Biochemist: The target is HigB-1, a bacterial toxin, with this sequence: MIKSFADKRTAAIFVGYAVRGLPLQMQGRARAKLLAIDAAKRLDDLRVPPGNRLEALHGDRRGQHSIRINDQWRVCFEWRDGEAWHVEVADYH

The binder is a nanobody that starts as: QLQLVESGGGLVQAGGSMRLSCAASRNIEDYGMGWHRQAPGKQRELVAKIADDATEYADSVKGRFTISRDNTKNTVYLQMNSLKVEDTAVYYCAAISFRDLKIYWGQGTQVTVSS

This is the structural model for those sequences.
Amino acid sequence: MIKSFADKRTAAIFVGYAVRGLPLQMQGRARAKLLAIDAAKRLDDLRVPPGNRLEALHGDRRGQHSIRINDQWRVCFEWRDGEAWHVEVADYH
Amino acid sequence: QLQLVESGGGLVQAGGSMRLSCAASRNIEDYGMGWHRQAPGKQRELVAKIADDATEYADSVKGRFTISRDNTKNTVYLQMNSLKVEDTAVYYCAAISFRDLKIYWGQGTQVTVSS
Repeated sequence: MIKSFADKRTAAIFVGYAVRGLPLQMQGRARAKLLAIDAAKRLDDLRVPPGNRLEALHGDRRGQHSIRINDQWRVCFEWRDGEAWHVEVADYH
Repeated sequence: QLQLVESGGGLVQAGGSMRLSCAASRNIEDYGMGWHRQAPGKQRELVAKIADDATEYADSVKGRFTISRDNTKNTVYLQMNSLKVEDTAVYYCAAISFRDLKIYWGQGTQVTVSS
């Protein structure tokens, strides 16, 4: 279950507001991934489908995980025993 | 910390009406309030939202559902008319603060529409 967001645009995408300056197709995919994170009970639930490419992040994002939106964008988040915190749609090009 | 409690769900015949209530533990004036629903085997979807006096609805419920709020009672309502079997779902109240970047969910209330 999502508990918080890292920025206003991720929160807006999750509740269904269109965000200016982001491709509409990407926003639809992002919202589907956010809903999958919200529905997940265990982190490993997000390994399906395999295209999510669930991974633990390193360096400045140590303690975070990500799932793939497309070749450029990912959703990054902290996982705390069934809860997702500081959820962020991040540019990974 | 904001707490939300939904009530008013239950069993209703198709074509019937039902009103859901969401009681908040504190003032809701500065929150974006909304109703979401999740049918069995489906993803949770936005049904209706209200911020200040601006309202928006999912296409599937336009003209049948009305969101409203009473800030003096810290309560948000969802009036559901002309109910259909496909409206069967668990309905969740949500409050989002764009200042704190947090979202608060109620526990949900079951709505079952029988033919």

Which site does it address?

Structural biologist: The target's N-terminal stretch, M1 to D7, a helical patch from K8 to V15 with Y17 just beyond, and a further surface between R31 and D45. Numbering is sequential along each chain, with no antibody scheme. All the structures are computed models, and the binding outcomes are predictions drawn from them, not measurements.

Biochemist: What happens with F98Y and L101I, both in the binder's CDR3?

Structural biologist: The mutant ranks far worse than the start, which stays the reference, meaning the best design so far. Originally, F98 rests against target A11, A12 and Y17, while L101 touches target F5, D7 and K8 and pairs backbones with F5. The mutant cannot be placed reliably, and neither mutation can be blamed individually.

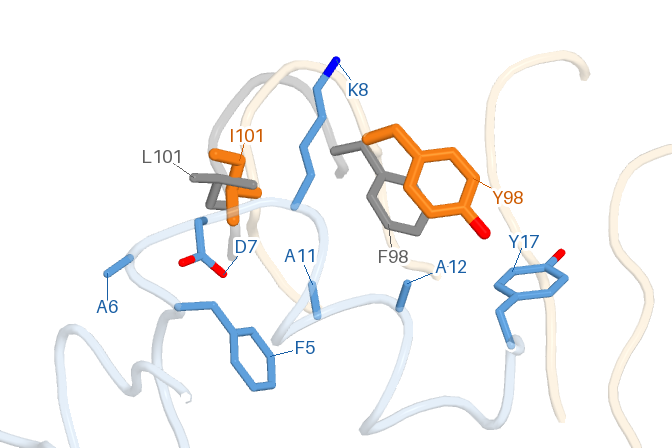
F98Y and L101I near target F5, K8, A11 and Y17, with old side chains gray, new ones orange and target residues blue. Only one of the repeated predictions is pictured each time, with dashes for its possible hydrogen bonds; some don't hold up in repeat predictions, and the text doesn't count them.

Biochemist: And F98I alone?

Structural biologist: It comes out far ahead in the prediction and becomes the reference. Isoleucine keeps target A11, A12 and Y17 and adds K8 and V15, suggesting that a compact, branched side chain fits this helix better than a ring. Other contacts shift too. Binder Q43 meets target A39, binder R44 loses its salt bridge to target D38, and binder K49 trades target Y17 for V15, landing near the target's similarly charged R31.

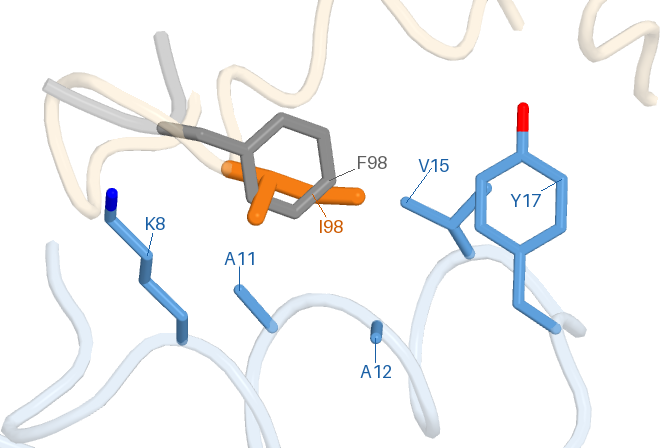
F98I among target K8, A11, A12, V15 and Y17.

Biochemist: What about K102Y with I103L, further along CDR3?

Structural biologist: The predicted effect is strongly negative. In the reference, K102 only grazes target K3, S4 and F5, whereas I103 nestles against target I2, F5 and F14 and makes a backbone hydrogen bond with K3. No trustworthy model of the mutant complex emerges, so the cause stays open.

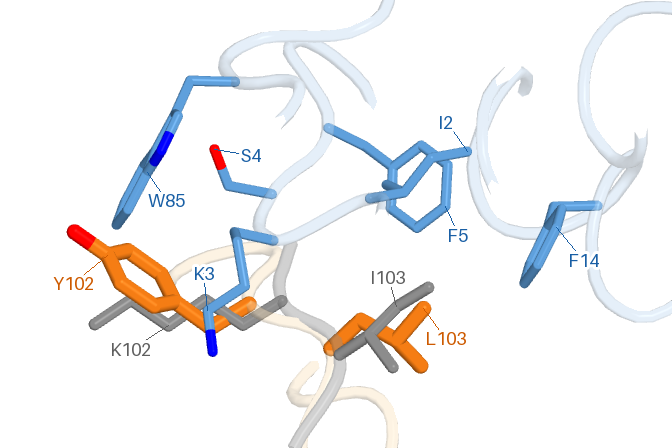
K102Y and I103L beside target I2, K3, S4, F5 and F14.

Biochemist: How does I98L with I103A fare?

Structural biologist: The pair is predicted to be harmless, ranking about level, and the reference stays. L98 holds target A11, A12 and Y17 but lets go of K8 and V15. A103 touches target K3 and keeps the backbone bond, giving up I2, F5 and F14. Binder I96 picks up target F5, which may compensate. The backbone pairing at 103 may also matter more than side-chain bulk.

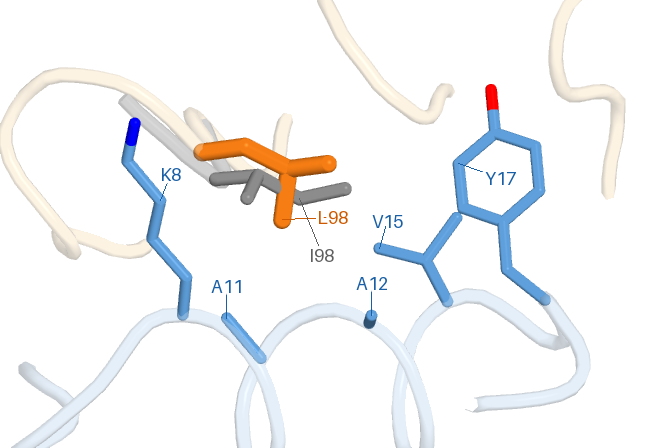
I98L with target K8, A11, A12, V15 and Y17.

Biochemist: What does I96Y do, near the start of CDR3?

Structural biologist: It ranks better and joins F98I in the reference. Both side chains lie against target F14 and V15, and binder A51 loses its contact with target Y17. The larger ring may cover that hydrophobic patch more fully, though the contacts alone don't explain the gain.

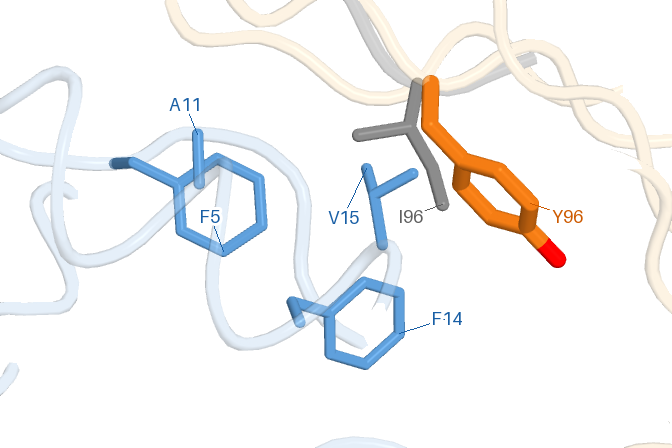
I96Y next to target F5, A11, F14 and V15.

Biochemist: Turning to CDR2, what about E56W?

Structural biologist: That is predicted to be harmful. E56 forms a salt bridge with target R31, while tryptophan finds no lasting partner, and binder K49 slips off target V15. Losing the charge pair is the likely cost.

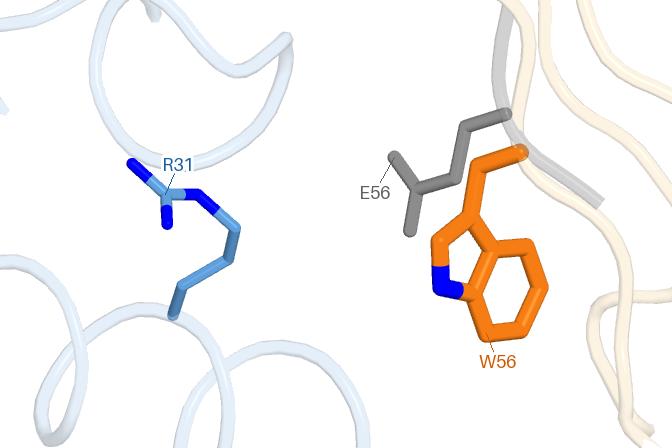
E56W and target R31.

Biochemist: Back in CDR3, how does I98Y compare?

Structural biologist: It falls far behind in the prediction. I98 fits against target K8, A11, A12, V15 and Y17, but the tyrosine mutant has no dependable placement. Since phenylalanine also ranks well below isoleucine, an aromatic ring seems a poor shape here.

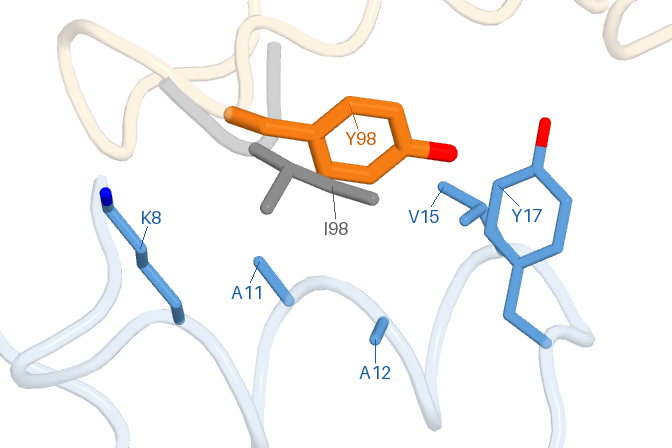
I98Y alongside target K8, A11, A12, V15 and Y17.

Biochemist: And its neighbor, R99W?

Structural biologist: This mutant ranks far worse. R99 merely brushes target K8, and the tryptophan complex is too uncertain to read. So slight a contact doesn't explain the drop, although an effect on loop shape is possible.

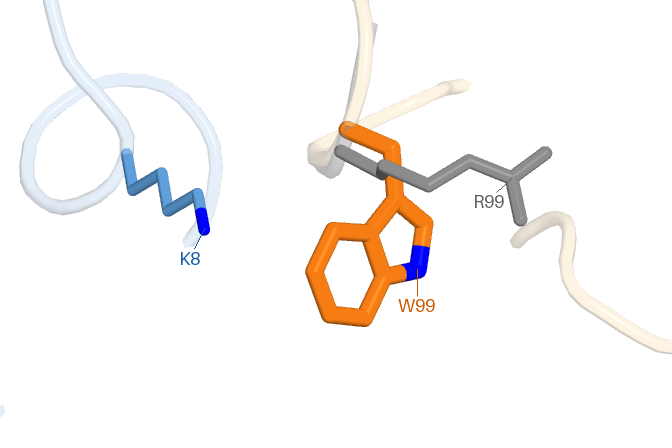
R99W near target K8.

Biochemist: What is the prediction for I103E?

Structural biologist: A strongly negative effect, with no reliable arrangement of the complex. I103 sits among target I2, F5 and F14, and putting a carboxylate in those nonpolar surroundings would probably strip it of water without offering a partner.

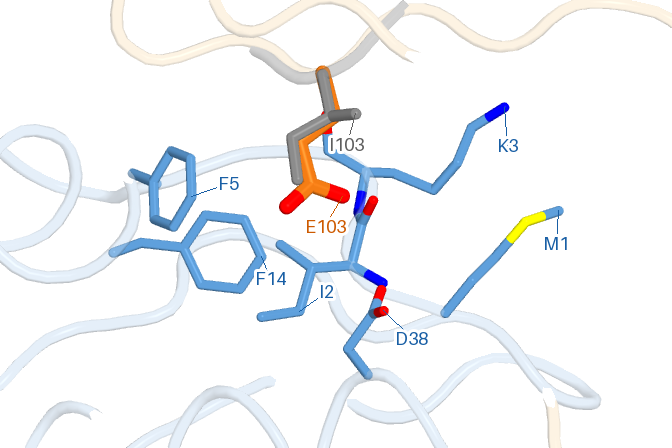
I103E laid onto the earlier design's pose, with target I2, K3, F5 and F14.

Biochemist: How about E56Q?

Structural biologist: It comes out behind in the prediction. Glutamine makes no persistent target contact in place of the salt bridge to R31, although binder A51 regains target Y17. Because glutamine is nearly glutamate's size, this points to charge as the useful feature, consistent with E56W.

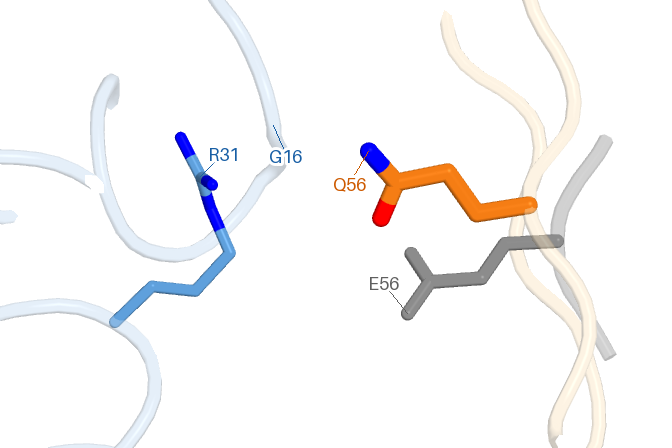
E56Q beside target G16 and R31.

Biochemist: What if Y96N and I98V come together?

Structural biologist: They are predicted to be very harmful. Y96 normally covers target F14 and V15, and I98 the adjoining helical surface. Shrinking both could remove too much nonpolar packing, but the mutant gives no credible pose to check, and their effects can't be separated.

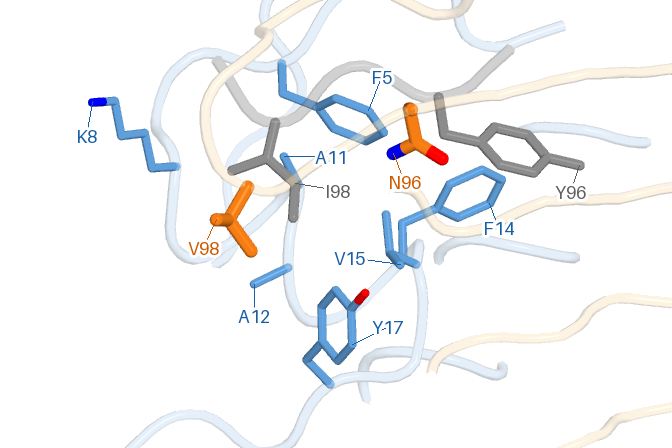
Y96N and I98V with target K8, A11, A12, F14, V15 and Y17.

Biochemist: And Y96R with I98T?

Structural biologist: That pair ranks far worse, and its binding geometry is unresolved. It puts a charge where Y96 meets target F14 and V15, and a hydroxyl where I98 meets target A11 and A12. Either could be too polar for this surface.

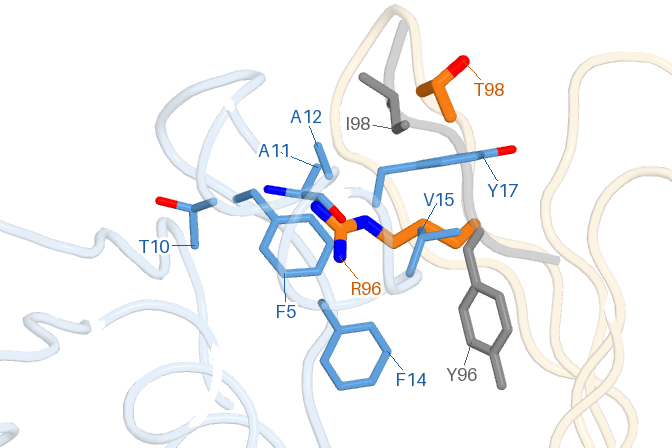
Y96R and I98T laid onto the earlier design's pose, near target A11, A12, F14, V15 and Y17.

Biochemist: What comes of E56A plus K102G?

Structural biologist: The predicted effect is large and negative. Alanine cannot keep the salt bridge to target R31, and glycine may loosen CDR3 where K102 skims target K3, S4 and F5. Both ideas are inferences, since the mutant has no convincing modeled position.

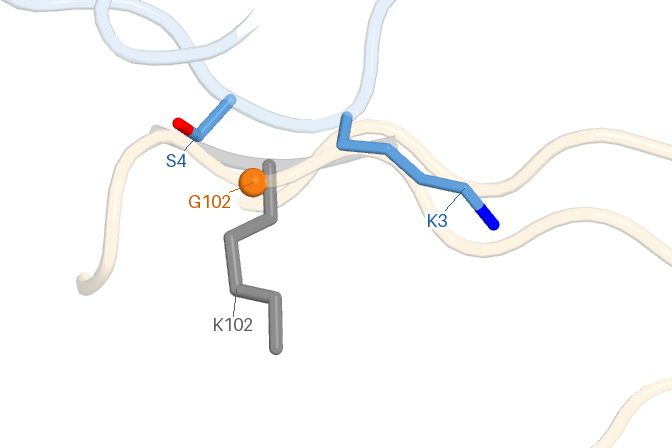
K102G next to target K3 and S4.

Biochemist: How does K49V in CDR2 do?

Structural biologist: It lands far behind in the prediction. K49, despite lying near the positive target R31, hydrogen-bonds to the backbone of target F14 and leans on V15. Valine hardly reaches V15 or R31, and binder I98 also loses target V15. Valine is probably too short to replace what lysine provides.

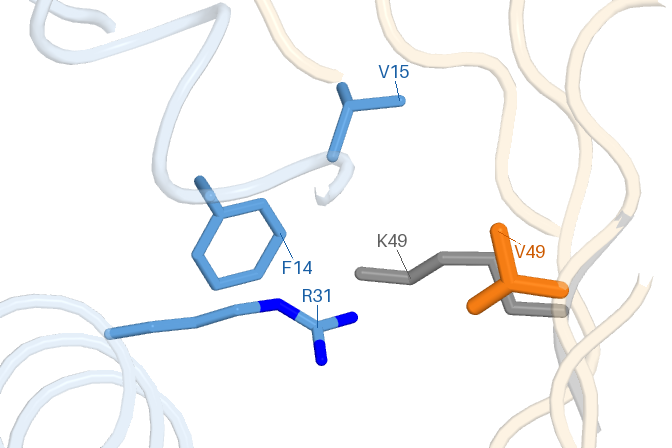
K49V with target F14, V15 and R31.

Biochemist: And K49M with A51V, in the same loop?

Structural biologist: The predicted effect is strongly positive, and both mutations enter the reference. M49 loses the hydrogen bond to target F14 but still reaches V15, without placing a like charge by R31. V51 presses against target V15 and Y17, which A51 only grazes. Elsewhere, binder Q43 gains a hydrogen bond to target D45, and binder I98 loses target V15. Less repulsion and fuller packing are plausible reasons, but neither mutation can take the credit alone.

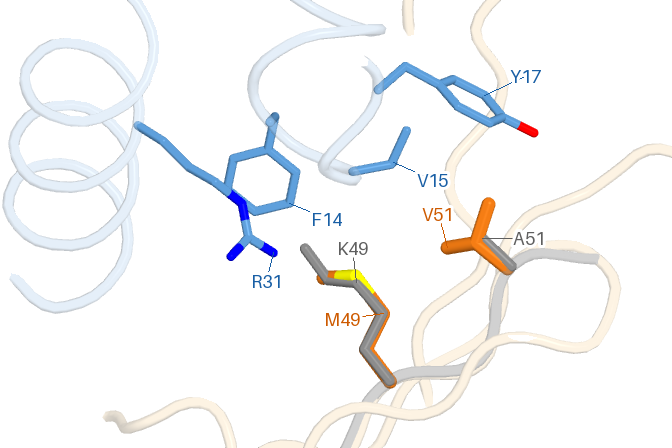
K49M and A51V beside target F14, V15, Y17 and R31.

Biochemist: What about Y96K with K102L?

Structural biologist: This mutant ranks far worse and cannot be positioned with confidence. Lysine probably suits target F14 and V15 less well than the tyrosine ring does. However, replacing K102, with its faint contact along target K3 to F5, may contribute too.

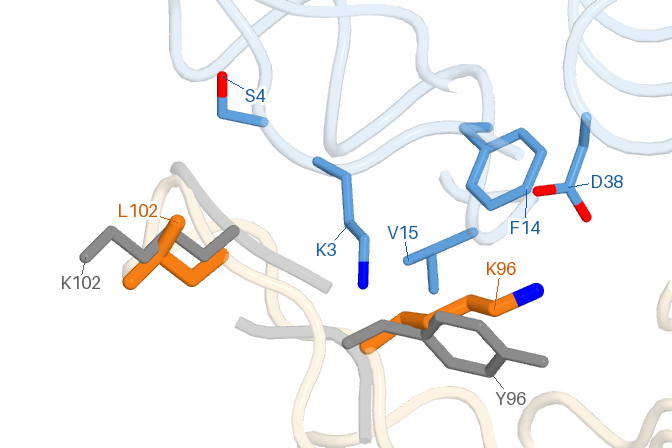
Y96K and K102L near target K3, S4, F14, V15 and D38.

Biochemist: Which design is best overall?

Structural biologist: The one carrying K49M, A51V, I96Y and F98I. It ranks far better than the start, and its interface is predicted with confidence. Its sequence is: QLQLVESGGGLVQAGGSMRLSCAASRNIEDYGMGWHRQAPGKQRELVAMIVDDATEYADSVKGRFTISRDNTKNTVYLQMNSLKVEDTAVYYCAAYSIRDLKIYWGQGTQVTVSS

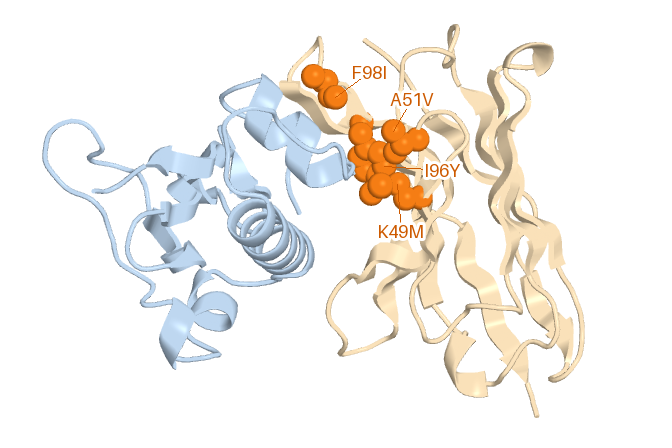
The whole final complex, with the target pale blue, the binder pale orange and side chains that differ from the start as orange spheres.

Biochemist: So what does this target want from a binder?

Structural biologist: The predictions favor well-fitted hydrophobic cover over target A11, A12, F14, V15 and Y17. On the binder, that means tyrosine at 96, a branched aliphatic residue such as isoleucine at 98, and methionine at 49 paired with valine at 51. They also favor a negative charge at binder 56, opposite target R31.

In the model, binder L101 and I103 pair their backbones with target F5 and K3 while adding nonpolar packing. The framework contributes as well, with binder W105 against target M1, L46 against target L35, and H36 and Q43 hydrogen-bonding to target D38 and D45.

The predictions argue against aromatic rings at binder 98, glutamate at 103, tryptophan at 99, a lone change to valine at 49, and removing the charge at 56. Small polar or charged residues at 96 and replacements of K102 also look risky, though that evidence comes only from double mutants.